# Mutating an antibody Fv against a Streptomyces DUF5133 protein

The surface covered by this antibody was mostly helical, with an exposed tyrosine and small hydrophobic side chains bordered by polar and charged residues and a short, basic loop. It belonged to a DUF5133 domain-containing protein from Streptomyces.

Target sequence: MLLPAKSEVARHLERYRAWERLHLATPADHVVRGNFENTGYTLCVLMGKRCAREAADAAEVYIQDVPARI

Starting Fv sequences: VH: QVQLLESGGGLVQPGGSLRLSCAASGFTFSTYPLSWVRQAPGKGLEWVSGILADPTLKYYADSVKGRFTISRDNSKNTLYLQMNSLRAEDTAVYYCARDKIGEDGGFALAYWGQGTLVTVSS VL: QSVLTQPPSASGTPGQRVTISCSGSSSDIGSSFVSWYQQLPGTAPKLLIYKDDERPSGVPDRFSGSKSGTSASLAISGLQSEDEADYYCSARDFSVKVFVFGGGTKLTVL

Structure prediction before any mutation:
Amino acid sequence: MLLPAKSEVARHLERYRAWERLHLATPADHVVRGNFENTGYTLCVLMGKRCAREAADAAEVYIQDVPARI
Amino acid sequence: QVQLLESGGGLVQPGGSLRLSCAASGFTFSTYPLSWVRQAPGKGLEWVSGILADPTLKYYADSVKGRFTISRDNSKNTLYLQMNSLRAEDTAVYYCARDKIGEDGGFALAYWGQGTLVTVSS
Amino acid sequence: QSVLTQPPSASGTPGQRVTISCSGSSSDIGSSFVSWYQQLPGTAPKLLIYKDDERPSGVPDRFSGSKSGTSASLAISGLQSEDEADYYCSARDFSVKVFVFGGGTKLTVL
């Protein structure tokens, strides 16, 4: 299967965003930076993008492409 | 200092099995993707398998799908390659490698072990 | 599963500039980053170039990488005898989520 499950993408995007927030709060922490970089790498693989920011943007769109709820 | 040390190679008959190990140190093992790359004698490099920081995300070259299984044990800082149904063409030096250099490092195998020789011969 | 295409051999004399080509597809070189590896006889490969054109610490600036479309190139300027080695390009193929290597180029320094 070439397309990842939306739930799988959502889980990895959430992890990426969580580590992003910790990295911004503690920029000198090498463990936090490592986790941030590696969750970005995972999103790149899942979304087929070479840059973590592009992968995260694509993941946001991909997940929110669900039937509208009004 | 990043170190990767492969073990478990040896002589095995066609149809046999081996399990390779790669002991890692000098980095936060659980957060990094890892790969196995092999090189048959006198031949080029062939990427065999990779595993991401999420150990459920695993990928294989077509030549080994269904026969090889990659795994990692983050509590032991060890990467594994279970090789089943071995064939003569699987004879190679097997390298463990770590992807990721740093921020925006792209998709590159930054650190390599010294390799372990697997020989499949009757 | 794709393999990147490299010339099997290249040669030059000391001081010359040599280029090694690497040809792929839109799902690998065209969408991903290219990396290059040097393999000296009897040793493990060493990362030479990543992100198409970046050098890791300790790699001399006479090694350079470039990419155009689905093709990449490694250039070695000021060729030295110790540059005699095998050179491999690589990229992740996003269509199947795997790395692919070129077939390798044996560089001879005459």

All structures and binding outcomes here were predicted by computation, and none came from an assay. Numbering runs sequentially along each chain, without an antibody numbering scheme. Each round was compared with the baseline, the best design up to that point.

At the start, heavy-chain Pro33, Asp99, Lys100 and Phe107 and light-chain Arg92 surrounded target Tyr41. The heavy-chain loop CDR-H2 reached from target Arg11 and His12 to Val45 and Leu46, while the light chain covered the target loop from Gly48 to Arg50.

## Round 1: heavy-chain leucine 57 to threonine, light-chain phenylalanine 33 to alanine

Predicted binding was much weaker, and the baseline stayed. Heavy-chain Leu57 had rested against target His12 and Leu46, and light-chain Phe33 against target Arg50. Shrinking both side chains probably removed useful nonpolar surface, but the variant could not be placed reliably, so its contacts were unknown.

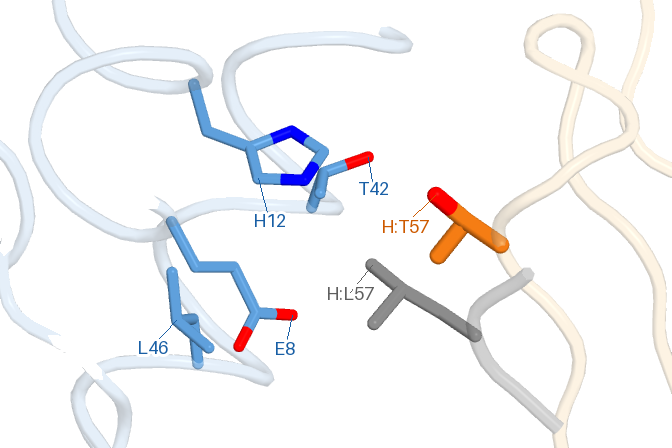
Heavy-chain leucine 57 to threonine near target Glu8, His12 and Leu46, with the old side chain gray, the new orange and the target blue. Throughout, dashed lines are the polar contacts of just the one model drawn; some don't hold up in repeat predictions, and the text doesn't count them.

## Round 2: heavy-chain tyrosine 32 to threonine and phenylalanine 107 to arginine

This pair made predicted binding far weaker. Heavy-chain Tyr32 had only grazed target Asn38, whereas Phe107 in CDR-H3 had lain against target Tyr41, Cys44 and Arg50. An arginine there may have been repelled by the basic loop, although no dependable structure emerged to show it.

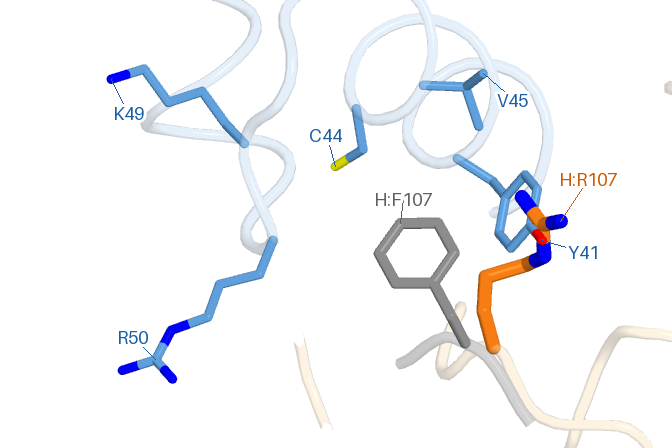
Heavy-chain phenylalanine 107 to arginine, overlaid on the earlier pose, beside target Tyr41, Cys44 and Arg50.

## Round 3: light-chain phenylalanine 94 to serine and serine 95 to asparagine

The result was weaker predicted binding. In CDR-L3, Phe94 had spanned target Gly48, Lys49 and Arg50, but serine reached only Gly48. Light-chain Asn95 scarcely met target Met1, and the salt bridge from light-chain Asp52 to target Arg50 disappeared. A broad ring seemed to cover this loop better than a small polar group.

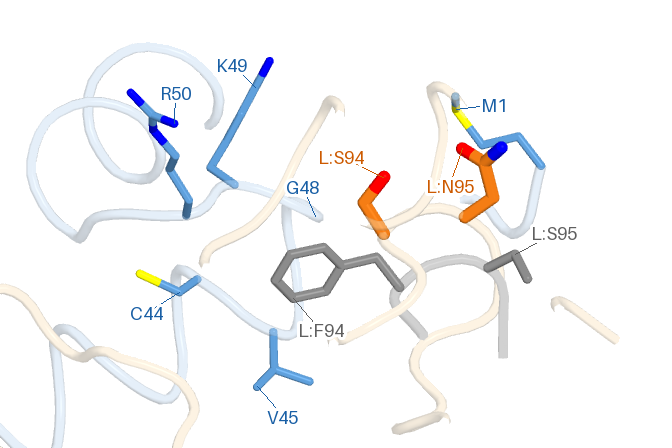
Light-chain phenylalanine 94 to serine and serine 95 to asparagine, with target Met1, Gly48, Lys49 and Arg50.

## Round 4: heavy-chain glycine 102 to tyrosine and phenylalanine 107 to leucine

Binding was predicted to be much weaker, and the variant's position on the target was uncertain. Heavy-chain Gly102 had brushed target Glu37, and heavy-chain Phe107 had bridged target Tyr41 and Arg50. Losing either glycine's flexibility or the aromatic face could have unsettled CDR-H3.

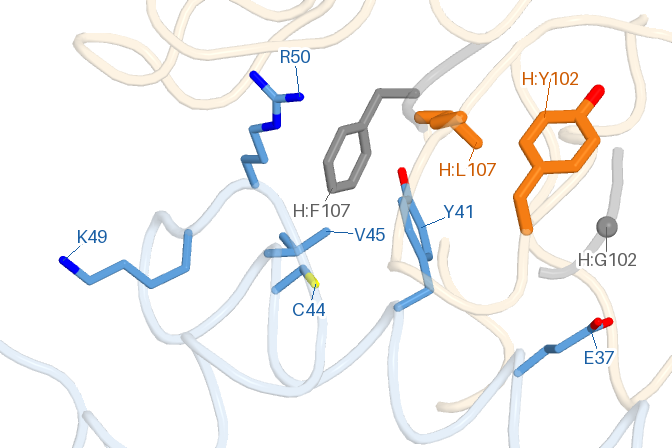
Heavy-chain glycine 102 to tyrosine and phenylalanine 107 to leucine, with target Glu37, Tyr41 and Arg50.

## Round 5: heavy-chain glycine 102 to isoleucine, light-chain phenylalanine 99 to tryptophan

Predicted binding came out weaker. Like their predecessors, heavy-chain Ile102 hardly reached target Glu37 and light-chain Trp99 hardly reached target Tyr41. The extra bulk added no firm contact, and heavy-chain Glu103 stopped packing against target Arg33.

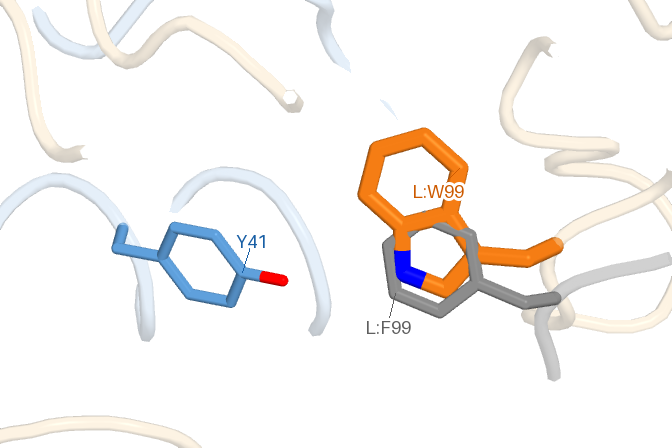
Light-chain phenylalanine 99 to tryptophan beside target Tyr41.

## Round 6: heavy-chain leucine 52 to tyrosine, light-chain arginine 92 to asparagine

Much weaker predicted binding followed, with no trustworthy arrangement of the complex. Heavy-chain Leu52 had sat against target Thr42 and Val45, and light-chain Arg92 had hydrogen-bonded to target Tyr41. Tyrosine may have crowded the helix, or asparagine may have been too short to reach it.

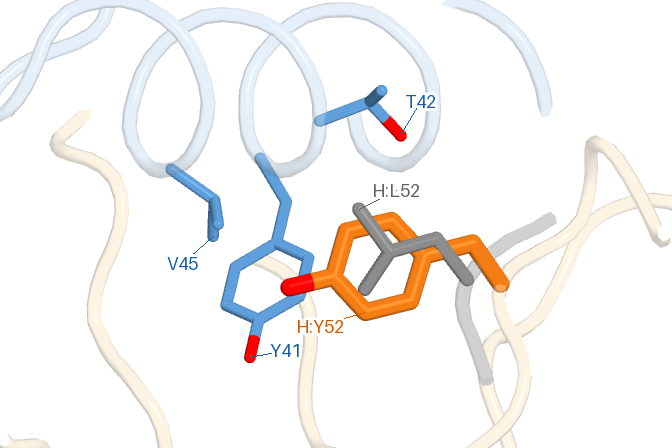
Heavy-chain leucine 52 to tyrosine beside target Tyr41, Thr42 and Val45.

## Round 7: heavy-chain threonine 31 to leucine and tyrosine 32 to histidine

Predicted binding was stronger, and both mutations entered the baseline. In CDR-H1, Thr31 had made a backbone hydrogen bond to target Asn38, whereas leucine lay against target Gly34 and Asn35. Heavy-chain His32 made no steady contact, and heavy-chain Glu103 lost its salt bridge to target Arg33. Leucine plausibly helped by covering helix surface left open by glycine, but it was not tested alone.

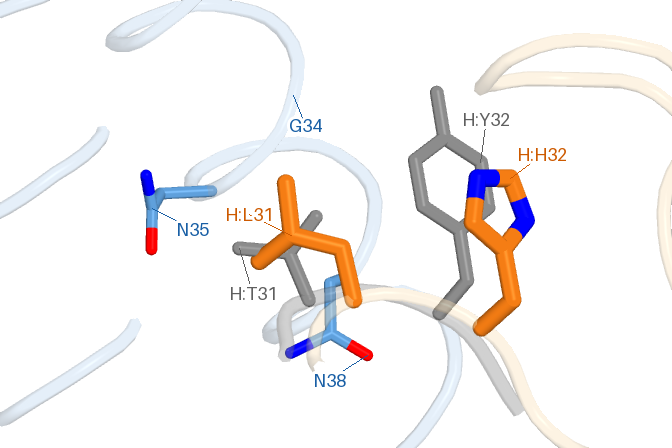
Heavy-chain threonine 31 to leucine and tyrosine 32 to histidine, with target Gly34, Asn35 and Asn38.

## Round 8: heavy-chain aspartate 54 to glutamine and leucine 57 to histidine

These mutations left predicted binding far weaker. Heavy-chain Asp54 had formed a salt bridge with target Arg11 and a hydrogen bond with target His12. Neutral glutamine lost both and bonded to target Thr42. Heavy-chain His57 exchanged leucine's contact with target Leu46 for a hydrogen bond to target Glu8. The new bonds apparently could not replace the charge pairing and hydrophobic contact.

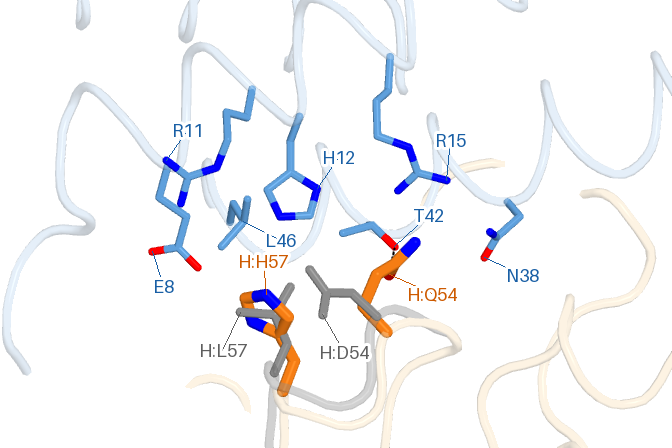
Heavy-chain aspartate 54 to glutamine and leucine 57 to histidine, with target Glu8, Arg11, His12, Thr42 and Leu46.

## Round 9: heavy-chain proline 33 to glycine and alanine 53 to proline

The prediction was for much weaker binding. Heavy-chain Pro33 had pressed against target Tyr41, and glycine kept no stable contact. Heavy-chain Pro53 met target Asn38 more fully than alanine had, but contacts elsewhere with target Asn35, Val45 and Arg50 were lost. Because proline restricts the backbone, either mutation could have reshaped its loop.

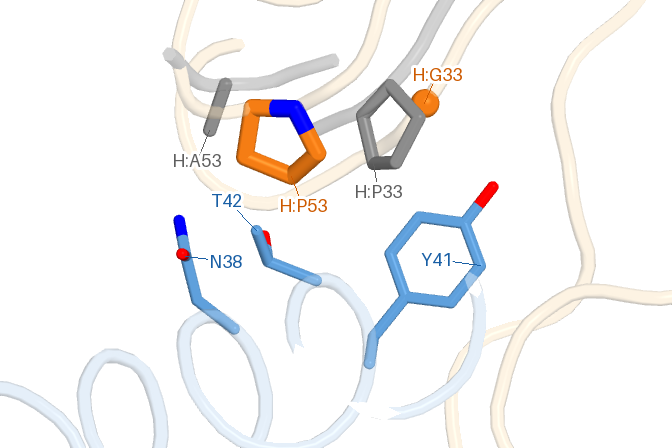
Heavy-chain proline 33 to glycine and alanine 53 to proline, with target Asn38, Tyr41 and Thr42.

## Round 10: heavy-chain phenylalanine 107 to valine, light-chain phenylalanine 94 to leucine

Predicted binding became far weaker. Heavy-chain Val107 only skimmed target Tyr41, giving up Cys44 and Arg50. Light-chain Leu94 kept target Gly48 and Lys49 but missed Arg50, which also lost its salt bridge to light-chain Asp52. Both replacements were hydrophobic, suggesting that ring size and shape mattered at one or both sites.

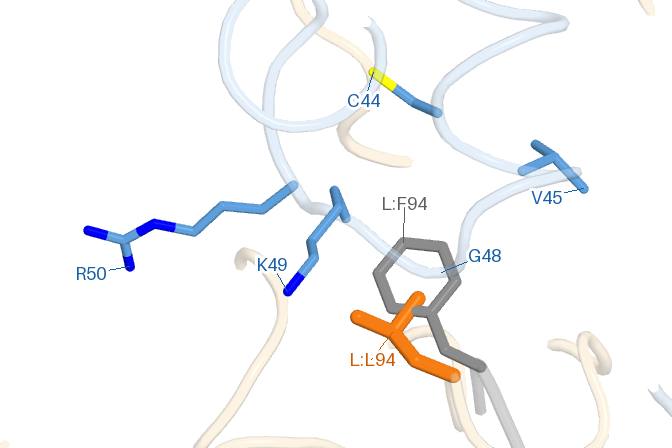
Light-chain phenylalanine 94 to leucine beside target Gly48, Lys49 and Arg50.

## Round 11: heavy-chain aspartate 99 to leucine, light-chain serine 31 to glycine

This variant had much weaker predicted binding. Heavy-chain Leu99 still touched target Tyr41 but could not accept a hydrogen bond as aspartate had. Light-chain residue 31 remained at the fringe of target Arg50, whose salt bridge to light-chain Asp52 was lost. Depriving the tyrosine hydroxyl of a partner was a likely cost, despite contacts gained elsewhere.

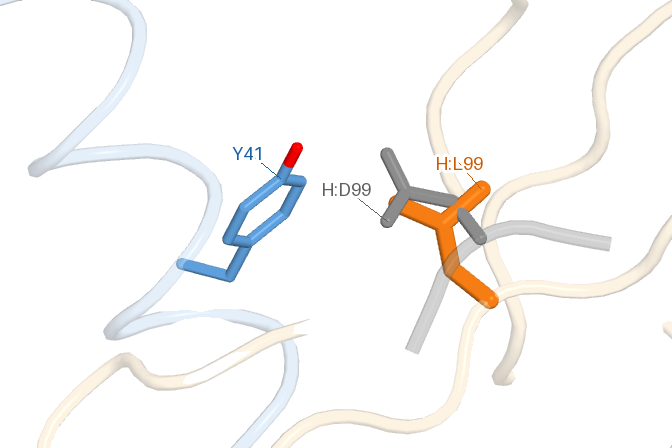
Heavy-chain aspartate 99 to leucine beside target Tyr41.

## Round 12: heavy-chain proline 33 to histidine, light-chain serine 32 to glutamine

Predicted binding was essentially unchanged, so the baseline stayed. Heavy-chain His33 kept proline's contact with target Tyr41 and hydrogen-bonded to the backbone of target Asn38. Light-chain Gln32 bonded to the backbone of target Gly48. However, heavy-chain Asp54 and Asp99 lost their hydrogen bonds to target His12 and Tyr41, respectively, so gains and losses may have cancelled.

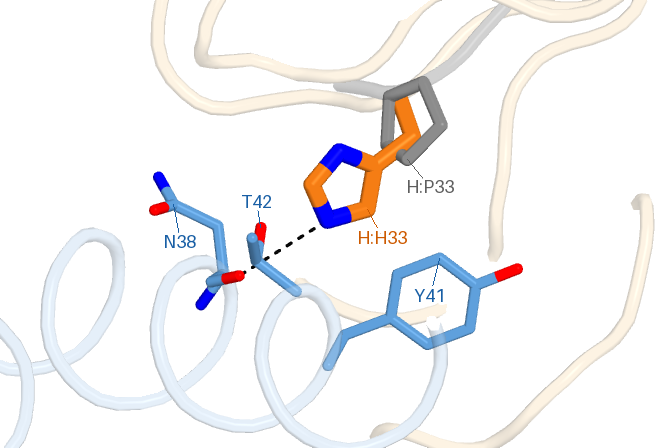
Heavy-chain proline 33 to histidine beside target Asn38, Tyr41 and Thr42.

## Round 13: heavy-chain histidine 32 to tyrosine and isoleucine 101 to valine

Stronger predicted binding made this the new baseline. Neither old residue had held a steady contact. The restored heavy-chain Tyr32 now leaned on target Asn38, as did heavy-chain Leu31, while Val101 in CDR-H3 settled against target Glu37, Asn38 and Tyr41. The shorter valine may have let both loops fit the helix more closely, though the two mutations were not separated.

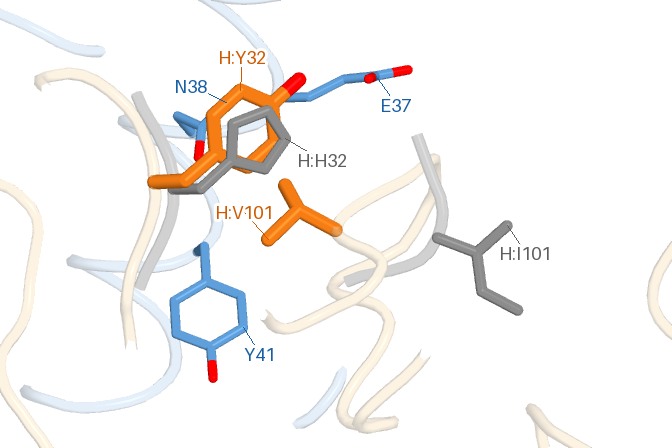
Heavy-chain histidine 32 to tyrosine and isoleucine 101 to valine, with the old binder overlaid on the new pose, near target Glu37, Asn38 and Tyr41.

## Round 14: heavy-chain leucine 31 to tyrosine and leucine 52 to methionine

Together these gave far weaker predicted binding. Heavy-chain Tyr31 met target Gly34 instead of Asn35 and Asn38, and heavy-chain Met52 kept target Tyr41 and Val45 but lost Thr42. Heavy-chain Tyr32 and Val101 also came away from target Asn38, suggesting that longer side chains disturbed a close fit.

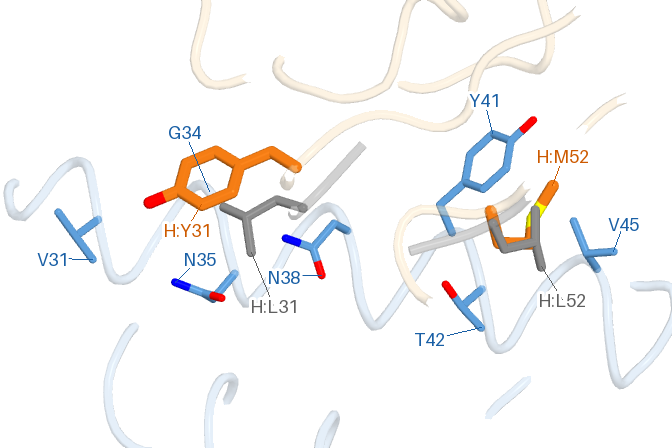
Heavy-chain leucine 31 to tyrosine and leucine 52 to methionine, with target Gly34, Asn38, Thr42 and Val45.

## Round 15: heavy-chain valine 101 to isoleucine, light-chain valine 96 to leucine

Binding was predicted to be weaker. Heavy-chain Ile101 retained target Glu37 and Tyr41, but both it and heavy-chain Tyr32 lost target Asn38. Light-chain residue 96 had no lasting contact in either form. This supported a preference for the smaller valine in CDR-H3, without excluding an indirect light-chain effect.

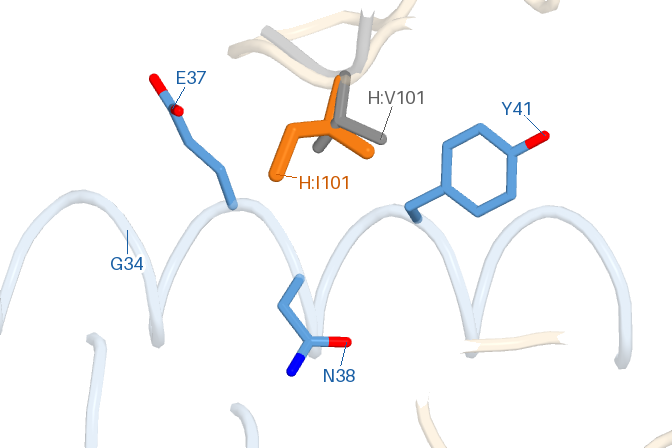
Heavy-chain valine 101 to isoleucine beside target Glu37, Asn38 and Tyr41.

## Round 16: heavy-chain glycine 105 to valine, light-chain serine 31 to glycine

The pair yielded weaker predicted binding. Heavy-chain Gly105 had grazed target Arg50, whereas valine packed against target Tyr41. Light-chain residue 31 stayed marginal to target Arg50. The contacts did not explain the decline.

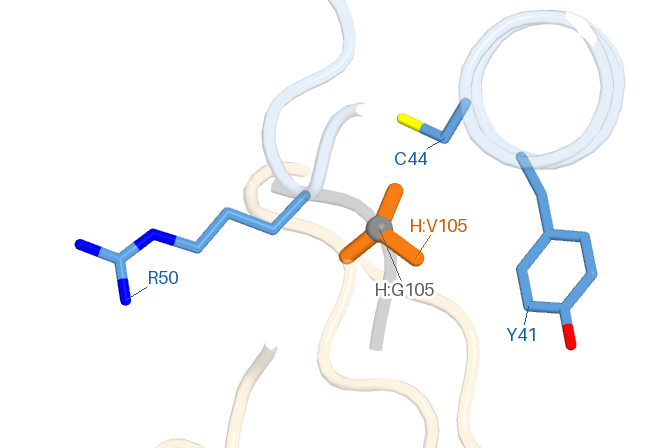
Heavy-chain glycine 105 to valine beside target Tyr41, Cys44 and Arg50.

## Round 17: heavy-chain tyrosine 59 to phenylalanine and glutamate 103 to tyrosine

Predicted binding was weaker than the baseline's. Heavy-chain Phe59 preserved the contact with target Val45, and heavy-chain Tyr103 reached target Phe36, where glutamate had only brushed target Glu37. A hydroxyl and a negative charge were removed, but the contacts offered no clear cause.

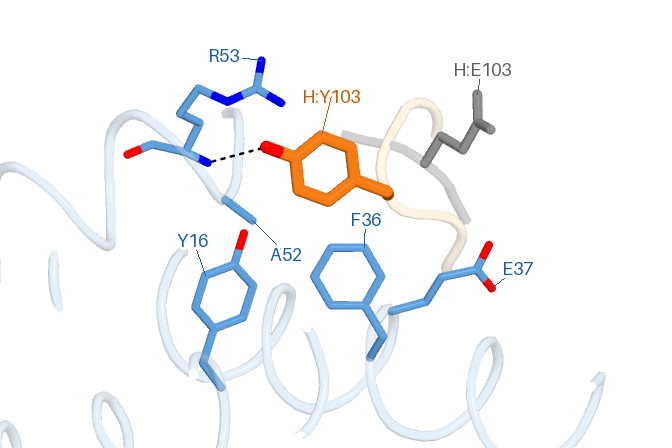
Heavy-chain glutamate 103 to tyrosine near target Phe36 and Glu37.

## Round 18: heavy-chain leucine 31 to isoleucine, light-chain arginine 92 to tyrosine

Predicted binding grew stronger, and both mutations were kept. Heavy-chain Ile31 held the same target residues, Asn35 and Asn38. Light-chain Tyr92 stayed against target Val45 but gave up arginine's hydrogen bond to target Tyr41.

Elsewhere, heavy-chain Gly102 gained a backbone hydrogen bond to target Glu37, and light-chain Phe94 reached target Cys44. Heavy-chain Phe107 left target Arg50, and light-chain Lys97 lost its bond to the backbone of target Leu46. A subtly better fit, or less positive charge near the basic loop, may have helped.

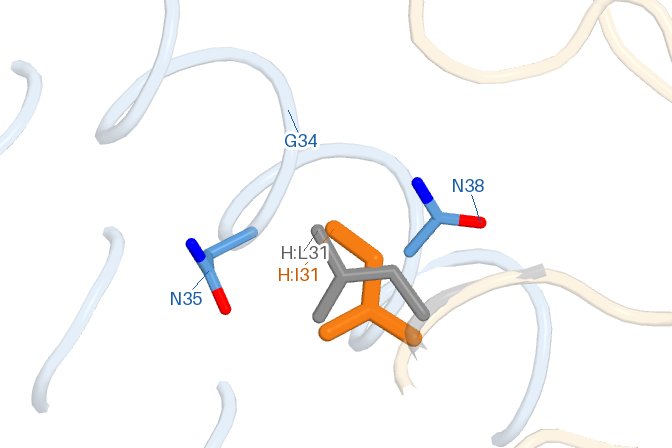
Heavy-chain leucine 31 to isoleucine beside target Gly34, Asn35 and Asn38.

## The final design and what the target favored

Round 18 gave the best design, with much stronger predicted binding than the start and a confidently modelled interface. Its net mutations were heavy-chain threonine 31 to isoleucine, heavy-chain isoleucine 101 to valine and light-chain arginine 92 to tyrosine.

Final Fv sequences: VH: QVQLLESGGGLVQPGGSLRLSCAASGFTFSIYPLSWVRQAPGKGLEWVSGILADPTLKYYADSVKGRFTISRDNSKNTLYLQMNSLRAEDTAVYYCARDKVGEDGGFALAYWGQGTLVTVSS VL: QSVLTQPPSASGTPGQRVTISCSGSSSDIGSSFVSWYQQLPGTAPKLLIYKDDERPSGVPDRFSGSKSGTSASLAISGLQSEDEADYYCSAYDFSVKVFVFGGGTKLTVL

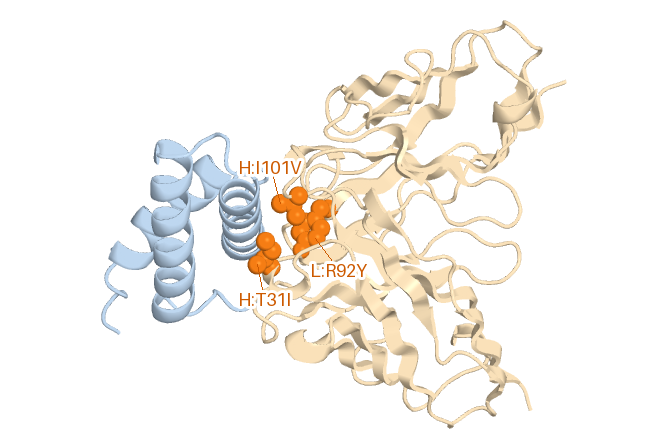
The final complex, with the target pale blue, the binder pale orange and side chains that differ from the start as orange spheres.

The predictions favored a close fit around target Asn38, supplied by branched heavy-chain Ile31 and Val101 with aromatic Tyr32. Along target Tyr41 to Leu46, they favored nonpolar surface from heavy-chain Leu52, Leu57 and Phe107 and light-chain Tyr92. Heavy-chain position 33 met the target tyrosine with either proline or, in one paired mutation, histidine. Acidic heavy-chain Asp54 and Asp99 supplied polar partners for target Arg11, His12 and Tyr41, while the rings of light-chain Phe33 and Phe94 covered the basic loop.

Because mutations came in pairs, each preference remained an inference. Overall, the predictions argued against shrinking the interface phenylalanines, neutralizing those aspartates, enlarging heavy-chain Leu52 or adding bulk at heavy-chain Gly102 and Gly105. They favored keeping that core intact and refining side-chain shape around it.